The patch of target that this binder covers starts near the end of a helix, crosses a short loop and runs out along the edge of a strand. It is a mixed surface: acidic at the helix end and in the loops, with a greasier stretch on the strand. The target is a UPF0033 domain-containing protein, and the binder is a nanobody of 113 residues. Nothing I describe was measured at the bench; structures and effects on binding alike are computed predictions.

The target, as modelled, reads: MAEANEELDVRGLNCPQPILRLRVGLKKIKPGQVLQVIATDPGSTRDIMTFCEQTDNTLLSSSQEAGNYIFFIQKD

The nanobody we began with reads: QVQLQESGGGLVQAGGSLRLSCAASGNDLSKSNNGWYRQAPGKEREFVAAITRSGRLHYADSVKGRFTISRDNAKNTVYLQMNSLKPEDTAVYYCASNSLAYWGQGTQVTVSS

Numbers simply count along each chain, and the two chains share some of them, so I'll keep saying whose residue is whose. In the starting model, the binder's CDR1 residue Asn33 hydrogen-bonded to the target's helix end, at Cys52 and Glu53. From CDR2, Thr52 and Ser54 hydrogen-bonded to the target's Asp56, Arg53 reached the backbone of Glu53, and Arg56 formed a salt bridge with Asp76. From CDR3, Ser99 sat against Met49, Glu53 and Leu59, while Leu100 lay on Leu59 and Ser61. Two framework residues, Tyr37 and Phe47, touched the strand at Leu59 and Leu60. That design was our first template, and each trial was judged against the best design so far.

The first trial made one replacement in CDR3, p.Ser99Thr. I'd call p.Ser99Thr neutral for binding the target, as predicted, so the template stayed as it was. Ser99 had hydrogen-bonded to the target's Glu53 through both its side chain and its backbone, and had rested on Met49, Glu53 and Leu59. Thr99 kept all of that. Threonine also carries a hydroxyl, which probably explains the tie. The binder's His58 picked up a contact with the target's Thr58, with no visible benefit.

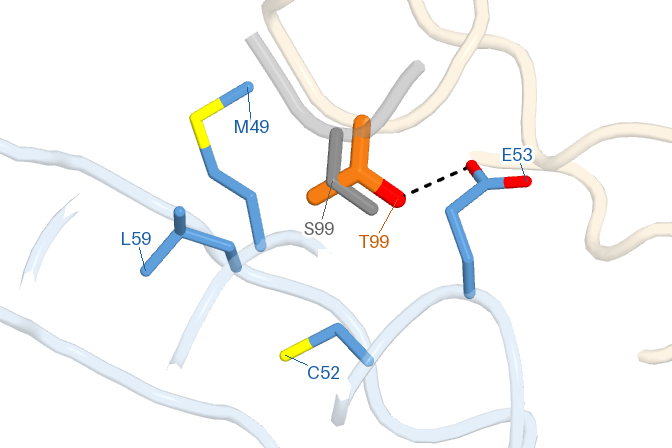
Close-up of p.Ser99Thr, with the old side chain in gray, the new one in orange and the target's Met49, Cys52, Glu53 and Leu59 in blue. The close-ups each come from a single predicted structure, whose polar contacts are dashed; the description keeps to bonds found in a majority of the models.

The second trial paired two neighbouring CDR3 replacements, p.Ser99Gln and p.Leu100Ile. Put simply, the pair was predicted to make this binder stick to the target much less tightly, and it was dropped. In the template, Ser99 held Glu53 and Leu100 covered Leu59 and Ser61. For the variant, the model offered no interface clear enough to read, so I can't say which contacts went. Glutamine is bulkier than serine and has no hydroxyl, which may have hurt, but the trial can't divide the blame.

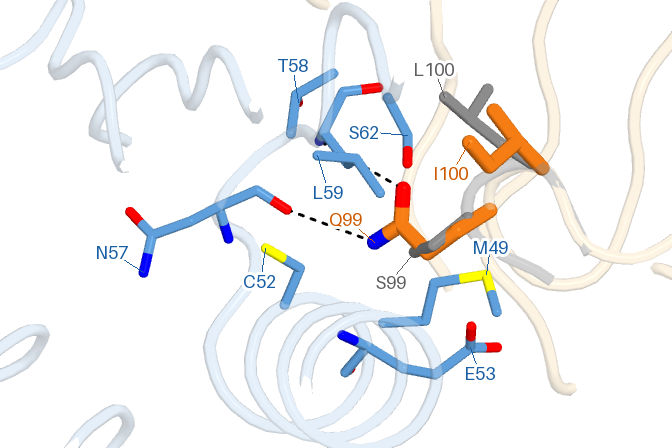
Close-up of p.Ser99Gln beside the target's Met49, Cys52, Glu53, Asn57, Thr58, Leu59 and Ser62.

The third trial turned to CDR2 with p.Arg56Lys. After p.Arg56Lys, the binder was predicted to show parity in affinity with the running best, and the template did not change. Arg56 had lain against the target's Asp76, a loop residue, and formed a salt bridge with it. Lys56 did both as well. Both side chains are long and positively charged, and that is likely what an aspartate partner asks for.

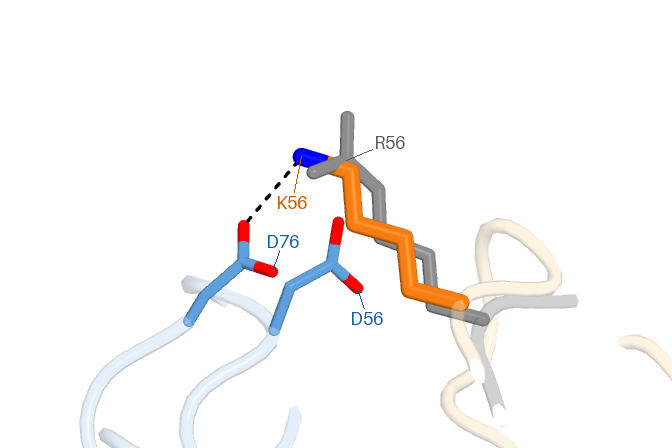
Close-up of p.Arg56Lys beside the target's Asp56 and Asp76.

The fourth trial went back to CDR3 with p.Ser99Asn. By prediction, p.Ser99Asn rendered the binder less potent at binding the target, a plain loss, and the template stood. The serine's hydrogen bonds to Glu53 and its contacts with Met49 and Leu59 were the ones at stake. No dependable arrangement came back for Asn99. Asparagine is polar, but it is larger than serine and lacks the hydroxyl that serine and threonine share, so polarity alone was probably not enough.

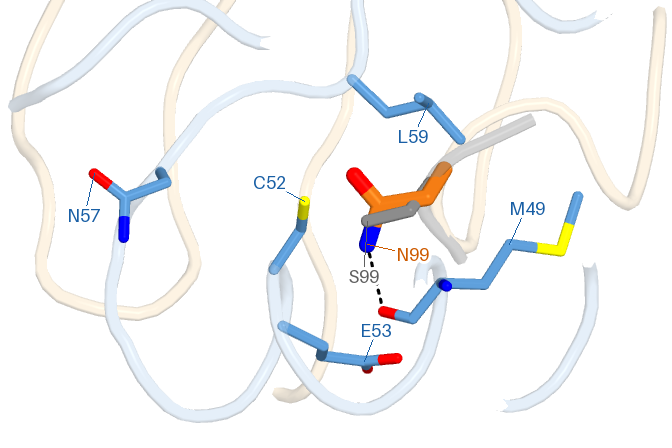
Close-up of p.Ser99Asn beside the target's Met49, Cys52, Glu53, Asn57 and Leu59.

The fifth trial joined a CDR2 replacement, p.His58Phe, to a CDR3 one, p.Leu100Val. Entry note: the p.His58Phe and p.Leu100Val variant of this binder was predicted to bind the target far less tightly than the running best. It was not kept. His58 had made only marginal contact with the target's Asp56, Thr58, Gln74 and Asp76, whereas Leu100 had covered Leu59 and Ser61. The variant's interface could not be modelled with any certainty. Valine is shorter than leucine and may have covered the strand less well, but the phenylalanine could equally have contributed.

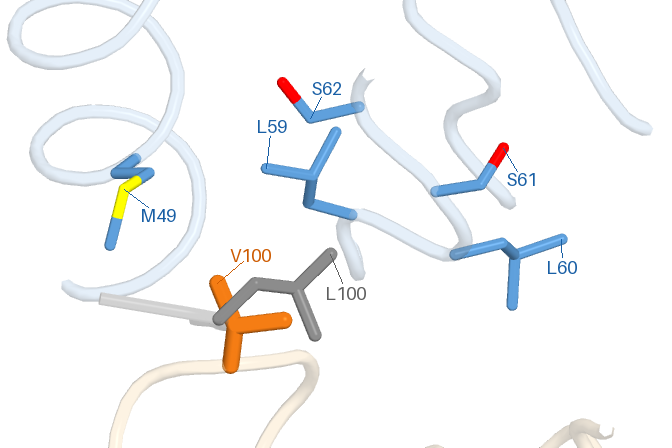
Close-up of p.Leu100Val, from the pair with p.His58Phe, beside the target's Met49, Leu59, Leu60, Ser61 and Ser62.

The sixth trial made p.Ser99Ile. The thing to know about p.Ser99Ile is that it was predicted to weaken the interaction with the target severely, so the template carried on unchanged. Ser99 had offered Glu53 a hydrogen-bonding side chain. Isoleucine has none to offer, and a greasy group facing an acidic residue is a poor match, which is my likely reason. The model settled on no reliable contacts for Ile99.

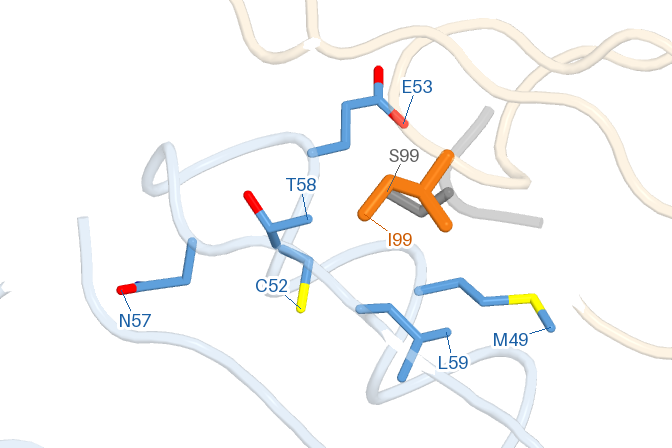
Close-up of p.Ser99Ile beside the target's Met49, Cys52, Glu53, Asn57, Thr58 and Leu59.

The seventh trial combined p.Ser54Asp in CDR2 with p.Ser99Lys in CDR3. I'd call p.Ser54Asp with p.Ser99Lys a loser for binding the target, and a heavy one by prediction; neither replacement was carried forward. Ser54 had hydrogen-bonded to the target's Asp56, and Ser99 to Glu53. An aspartate at 54 would set one negative charge near another, a plausible source of trouble. Lysine's positive charge might have been expected to suit Glu53, yet it did not rescue the pair. With no trustworthy interface, the two effects can't be separated.

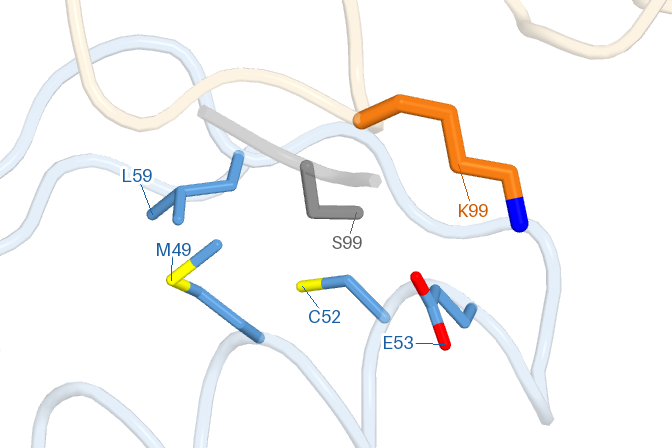
Close-up of p.Ser99Lys, from the pair with p.Ser54Asp, beside the target's Met49, Cys52, Glu53 and Leu59.

The eighth trial tested p.Leu100Val by itself. Put simply, p.Leu100Val was predicted to make this binder stick to the target less tightly, and the template was retained. Leu100 had covered the target's Leu59 and Ser61 on the strand, and no clear replacement for those contacts emerged. Valine is still hydrophobic, so its smaller size is the likely weakness. The loss was milder than when p.His58Phe came along too, which hints that the phenylalanine did harm of its own.

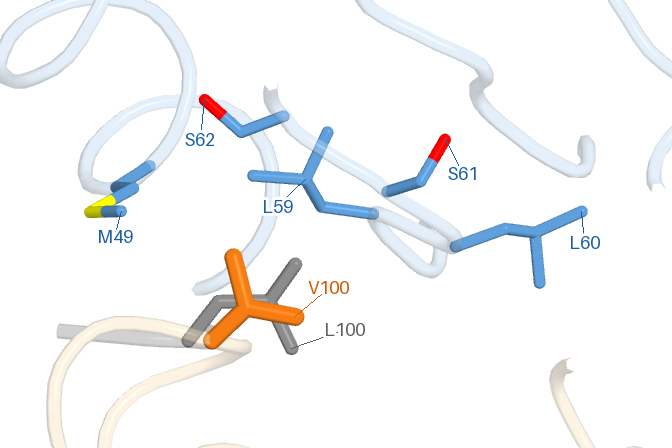
Close-up of p.Leu100Val as a single replacement beside the target's Met49, Leu59, Leu60, Ser61 and Ser62.

The ninth trial stayed at that position with p.Leu100Ala. After p.Leu100Ala, the binder was predicted to show a large loss in affinity relative to the running best, and we left the template alone. The same contacts with Leu59 and Ser61 were in play, and again no firm interface was found. Alanine is smaller still than valine, and the predicted penalty grew as the side chain shrank, in keeping with a need for hydrophobic bulk.

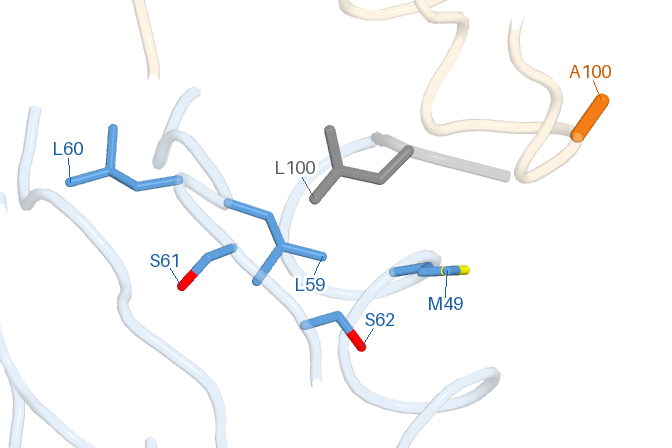
Close-up of p.Leu100Ala, laid onto the earlier design's pose, beside the target's Met49, Leu59, Leu60, Ser61 and Ser62.

The tenth trial moved to CDR1 with p.Asn33Trp. In the prediction, p.Asn33Trp rendered the binder far less potent at binding the target, so Asn33 stayed in the template. Its side chain had hydrogen-bonded to the backbone of the target's Cys52, its own backbone had bonded to Glu53, and it had rested on Glu53 too. Tryptophan is much larger and lacks asparagine's amide, so it probably fitted this polar corner poorly. Its contacts could not be resolved.

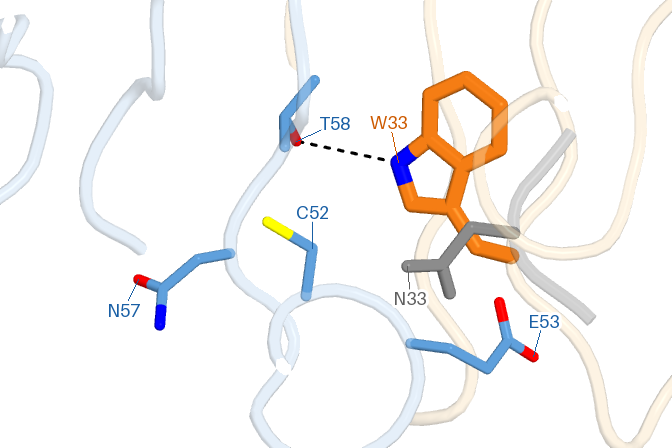
Close-up of p.Asn33Trp beside the target's Cys52, Glu53, Asn57 and Thr58.

The eleventh trial paired p.His58Pro in CDR2 with p.Leu100Met in CDR3. Entry note: the p.His58Pro and p.Leu100Met variant of this binder was predicted to bind the target more tightly than the running best. Both replacements went into the template. Pro58 now lay against the target's Thr58, where His58 had made only marginal contact. Met100 kept Leu59 and Ser61 and added Ser62, perhaps because methionine is long as well as hydrophobic. Arg56 gained hydrogen bonds to the backbone of Asp56 and to Thr58, while Thr52 lost its packing on Asp56 and Ser99 its contact with Leu59. The credit belongs to the pair, since neither was tried alone.

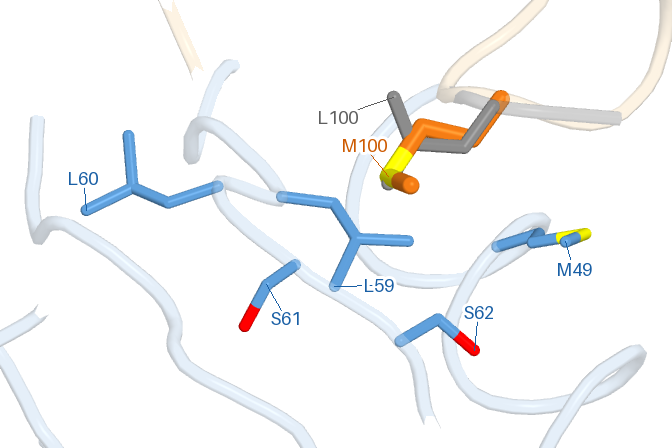
Close-up of p.Leu100Met, from the pair with p.His58Pro, beside the target's Met49, Leu59, Leu60, Ser61 and Ser62.

The twelfth trial made p.Asn98Gly in CDR3. The thing to know about p.Asn98Gly is that it was predicted to strengthen the interaction with the target, and it joined the template. Position 98 had only grazed the target's Met49 and Glu53, and it did no more as glycine. The one new contact was elsewhere: the backbone of the binder's Arg53 hydrogen-bonded to Asp56. Glycine makes a chain more flexible, which may have helped the loop settle, but the contacts don't show that directly.

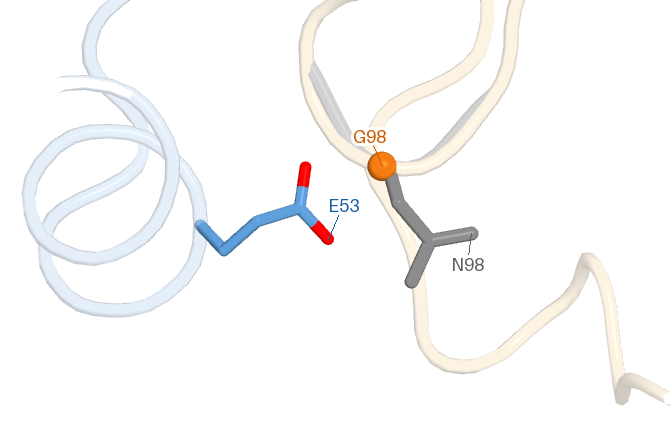
Close-up of p.Asn98Gly beside the target's Glu53.

The thirteenth trial combined p.Pro58Ser in CDR2 with p.Ser99Gly in CDR3. I'd call p.Pro58Ser with p.Ser99Gly a loser for binding the target, by a wide predicted margin, and the template kept Pro58 and Ser99. Ser58 swapped the contact with the target's Thr58 for a hydrogen bond to Gln74. Gly99 kept its backbone hydrogen bond to Glu53, but the side-chain bond and the packing on Met49 and Glu53 were gone, as glycine has no side chain to make them. Arg53 also lost its backbone bond to Asp56. That missing side chain is a likely part of the loss, though the serine at 58 may share in it.

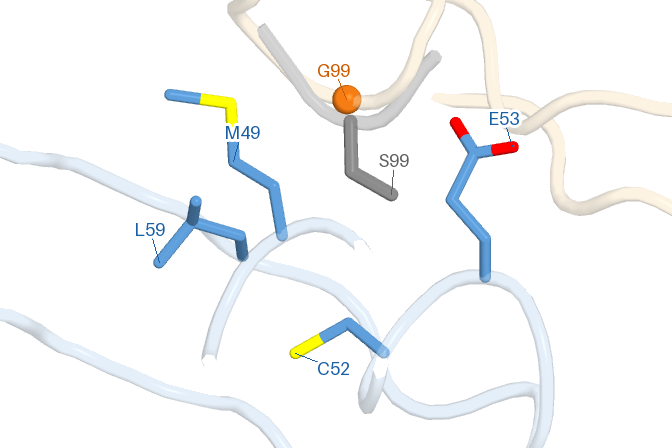
Close-up of p.Ser99Gly, from the pair with p.Pro58Ser, beside the target's Met49, Cys52, Glu53 and Leu59.

The fourteenth trial returned to CDR1 with p.Asn33Gln. Put simply, p.Asn33Gln was predicted to make this binder stick to the target much more tightly, and it became part of the template. In the template of that moment, Asn33's side chain reached the backbone of the target's Cys52 and Asn57, and its backbone bonded to Glu53. Gln33 preserved all of these and added packing on Asp56. Glutamine has the same amide on a longer arm, which probably let it reach further. Ser99 gained a bond to the backbone of Glu53 but gave up Met49, and Pro58 let go of Thr58. Those modest changes don't fully account for so large a gain.

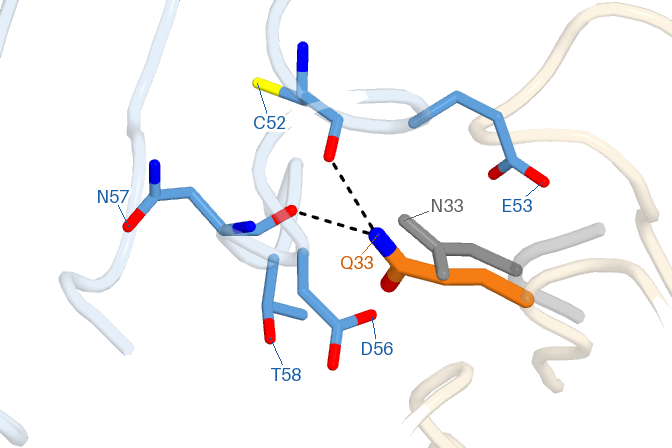
Close-up of p.Asn33Gln beside the target's Cys52, Glu53, Asp56, Asn57 and Thr58.

The fifteenth trial paired p.Arg56Glu in CDR2 with p.Gly98Pro in CDR3. After p.Arg56Glu and p.Gly98Pro, the binder was predicted to show a severe loss in affinity relative to the running best, so Arg56 and Gly98 remained. Arg56 had bridged to the target's Asp76 and hydrogen-bonded to the backbone of Asp56. Glutamate reverses the charge and would face Asp76 with a like one, a probable cause of harm. Proline is rigid where glycine is flexible, so it may have contributed; no readable interface was left to settle it.

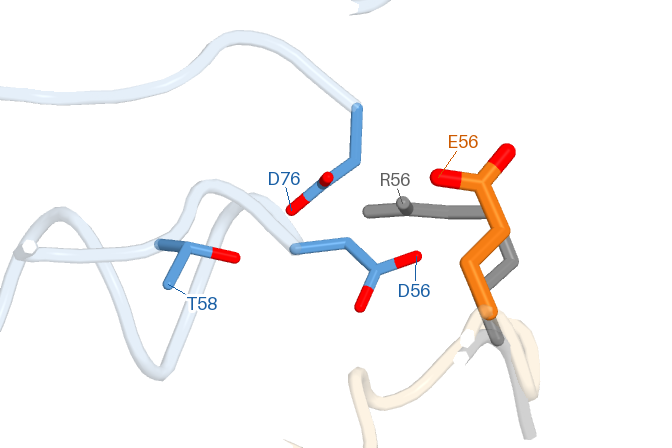
Close-up of p.Arg56Glu, from the pair with p.Gly98Pro, beside the target's Asp56, Thr58 and Asp76.

The sixteenth trial made p.Ala50Asn in CDR2. The prediction was that p.Ala50Asn rendered the binder neither more nor less potent at binding the target, and the template kept Ala50. Alanine had just brushed the target's Thr58, whereas Asn50 packed against it and hydrogen-bonded to it. Meanwhile Arg56 lost its bond to the backbone of Asp56. One gain set against one loss may be why the balance held.

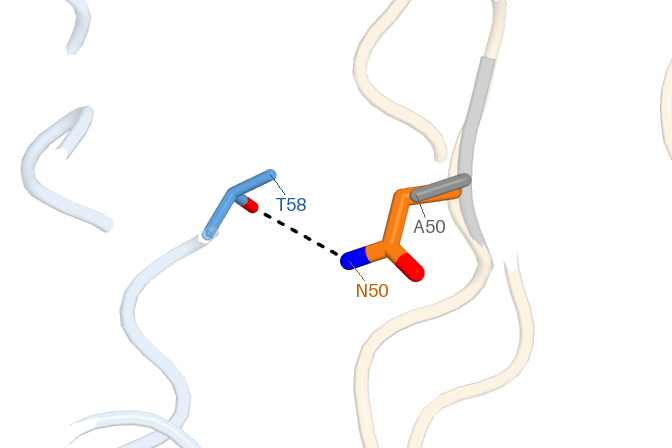
Close-up of p.Ala50Asn beside the target's Thr58.

That was the last trial, and the best design overall was the one from the fourteenth, carrying Gln33, Pro58, Gly98 and Met100. It was predicted to bind far better than the starting nanobody.

The best design reads: QVQLQESGGGLVQAGGSLRLSCAASGNDLSKSQNGWYRQAPGKEREFVAAITRSGRLPYADSVKGRFTISRDNAKNTVYLQMNSLKPEDTAVYYCASGSMAYWGQGTQVTVSS

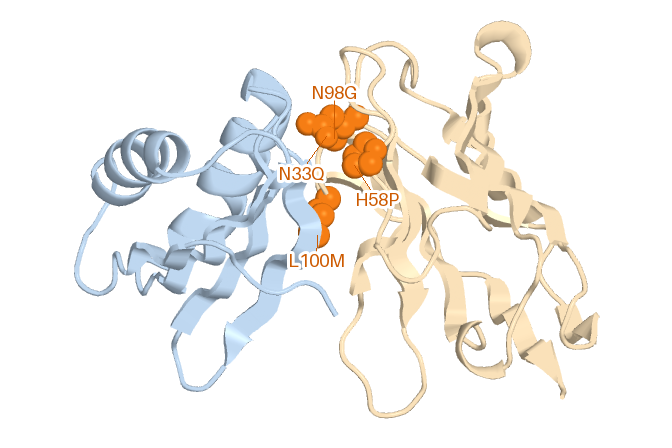
The whole final complex, with the target in pale blue, the binder in pale orange and the side chains that differ from the start as orange spheres.

So what does this target want from a binder? At the helix end, the predictions favor a polar amide at position 33, with glutamine well ahead of asparagine and tryptophan to be avoided. At 99, facing the target's Glu53, they favor a small side chain with a hydroxyl: serine and threonine tied, while asparagine and isoleucine lost ground alone, and glutamine, lysine and glycine did so in pairs. At 100, over the strand around Leu59 and Ser61, they favor a long hydrophobic side chain. Leucine served, valine and alanine fell short, and methionine looked better still, though it arrived together with Pro58.

At 56, near Asp76, they favor a positive charge, arginine or lysine; the warning against glutamate is strong on charge but comes from a pair. Glycine is favored at 98, and the case against proline there is shared with that same glutamate. Proline at 58 is promising but never isolated. Serine at 54 is best left alone, since aspartate was tried only in a losing pair. And the tie at position 50 is worth remembering: a new contact in a model is not, by itself, a predicted gain in affinity.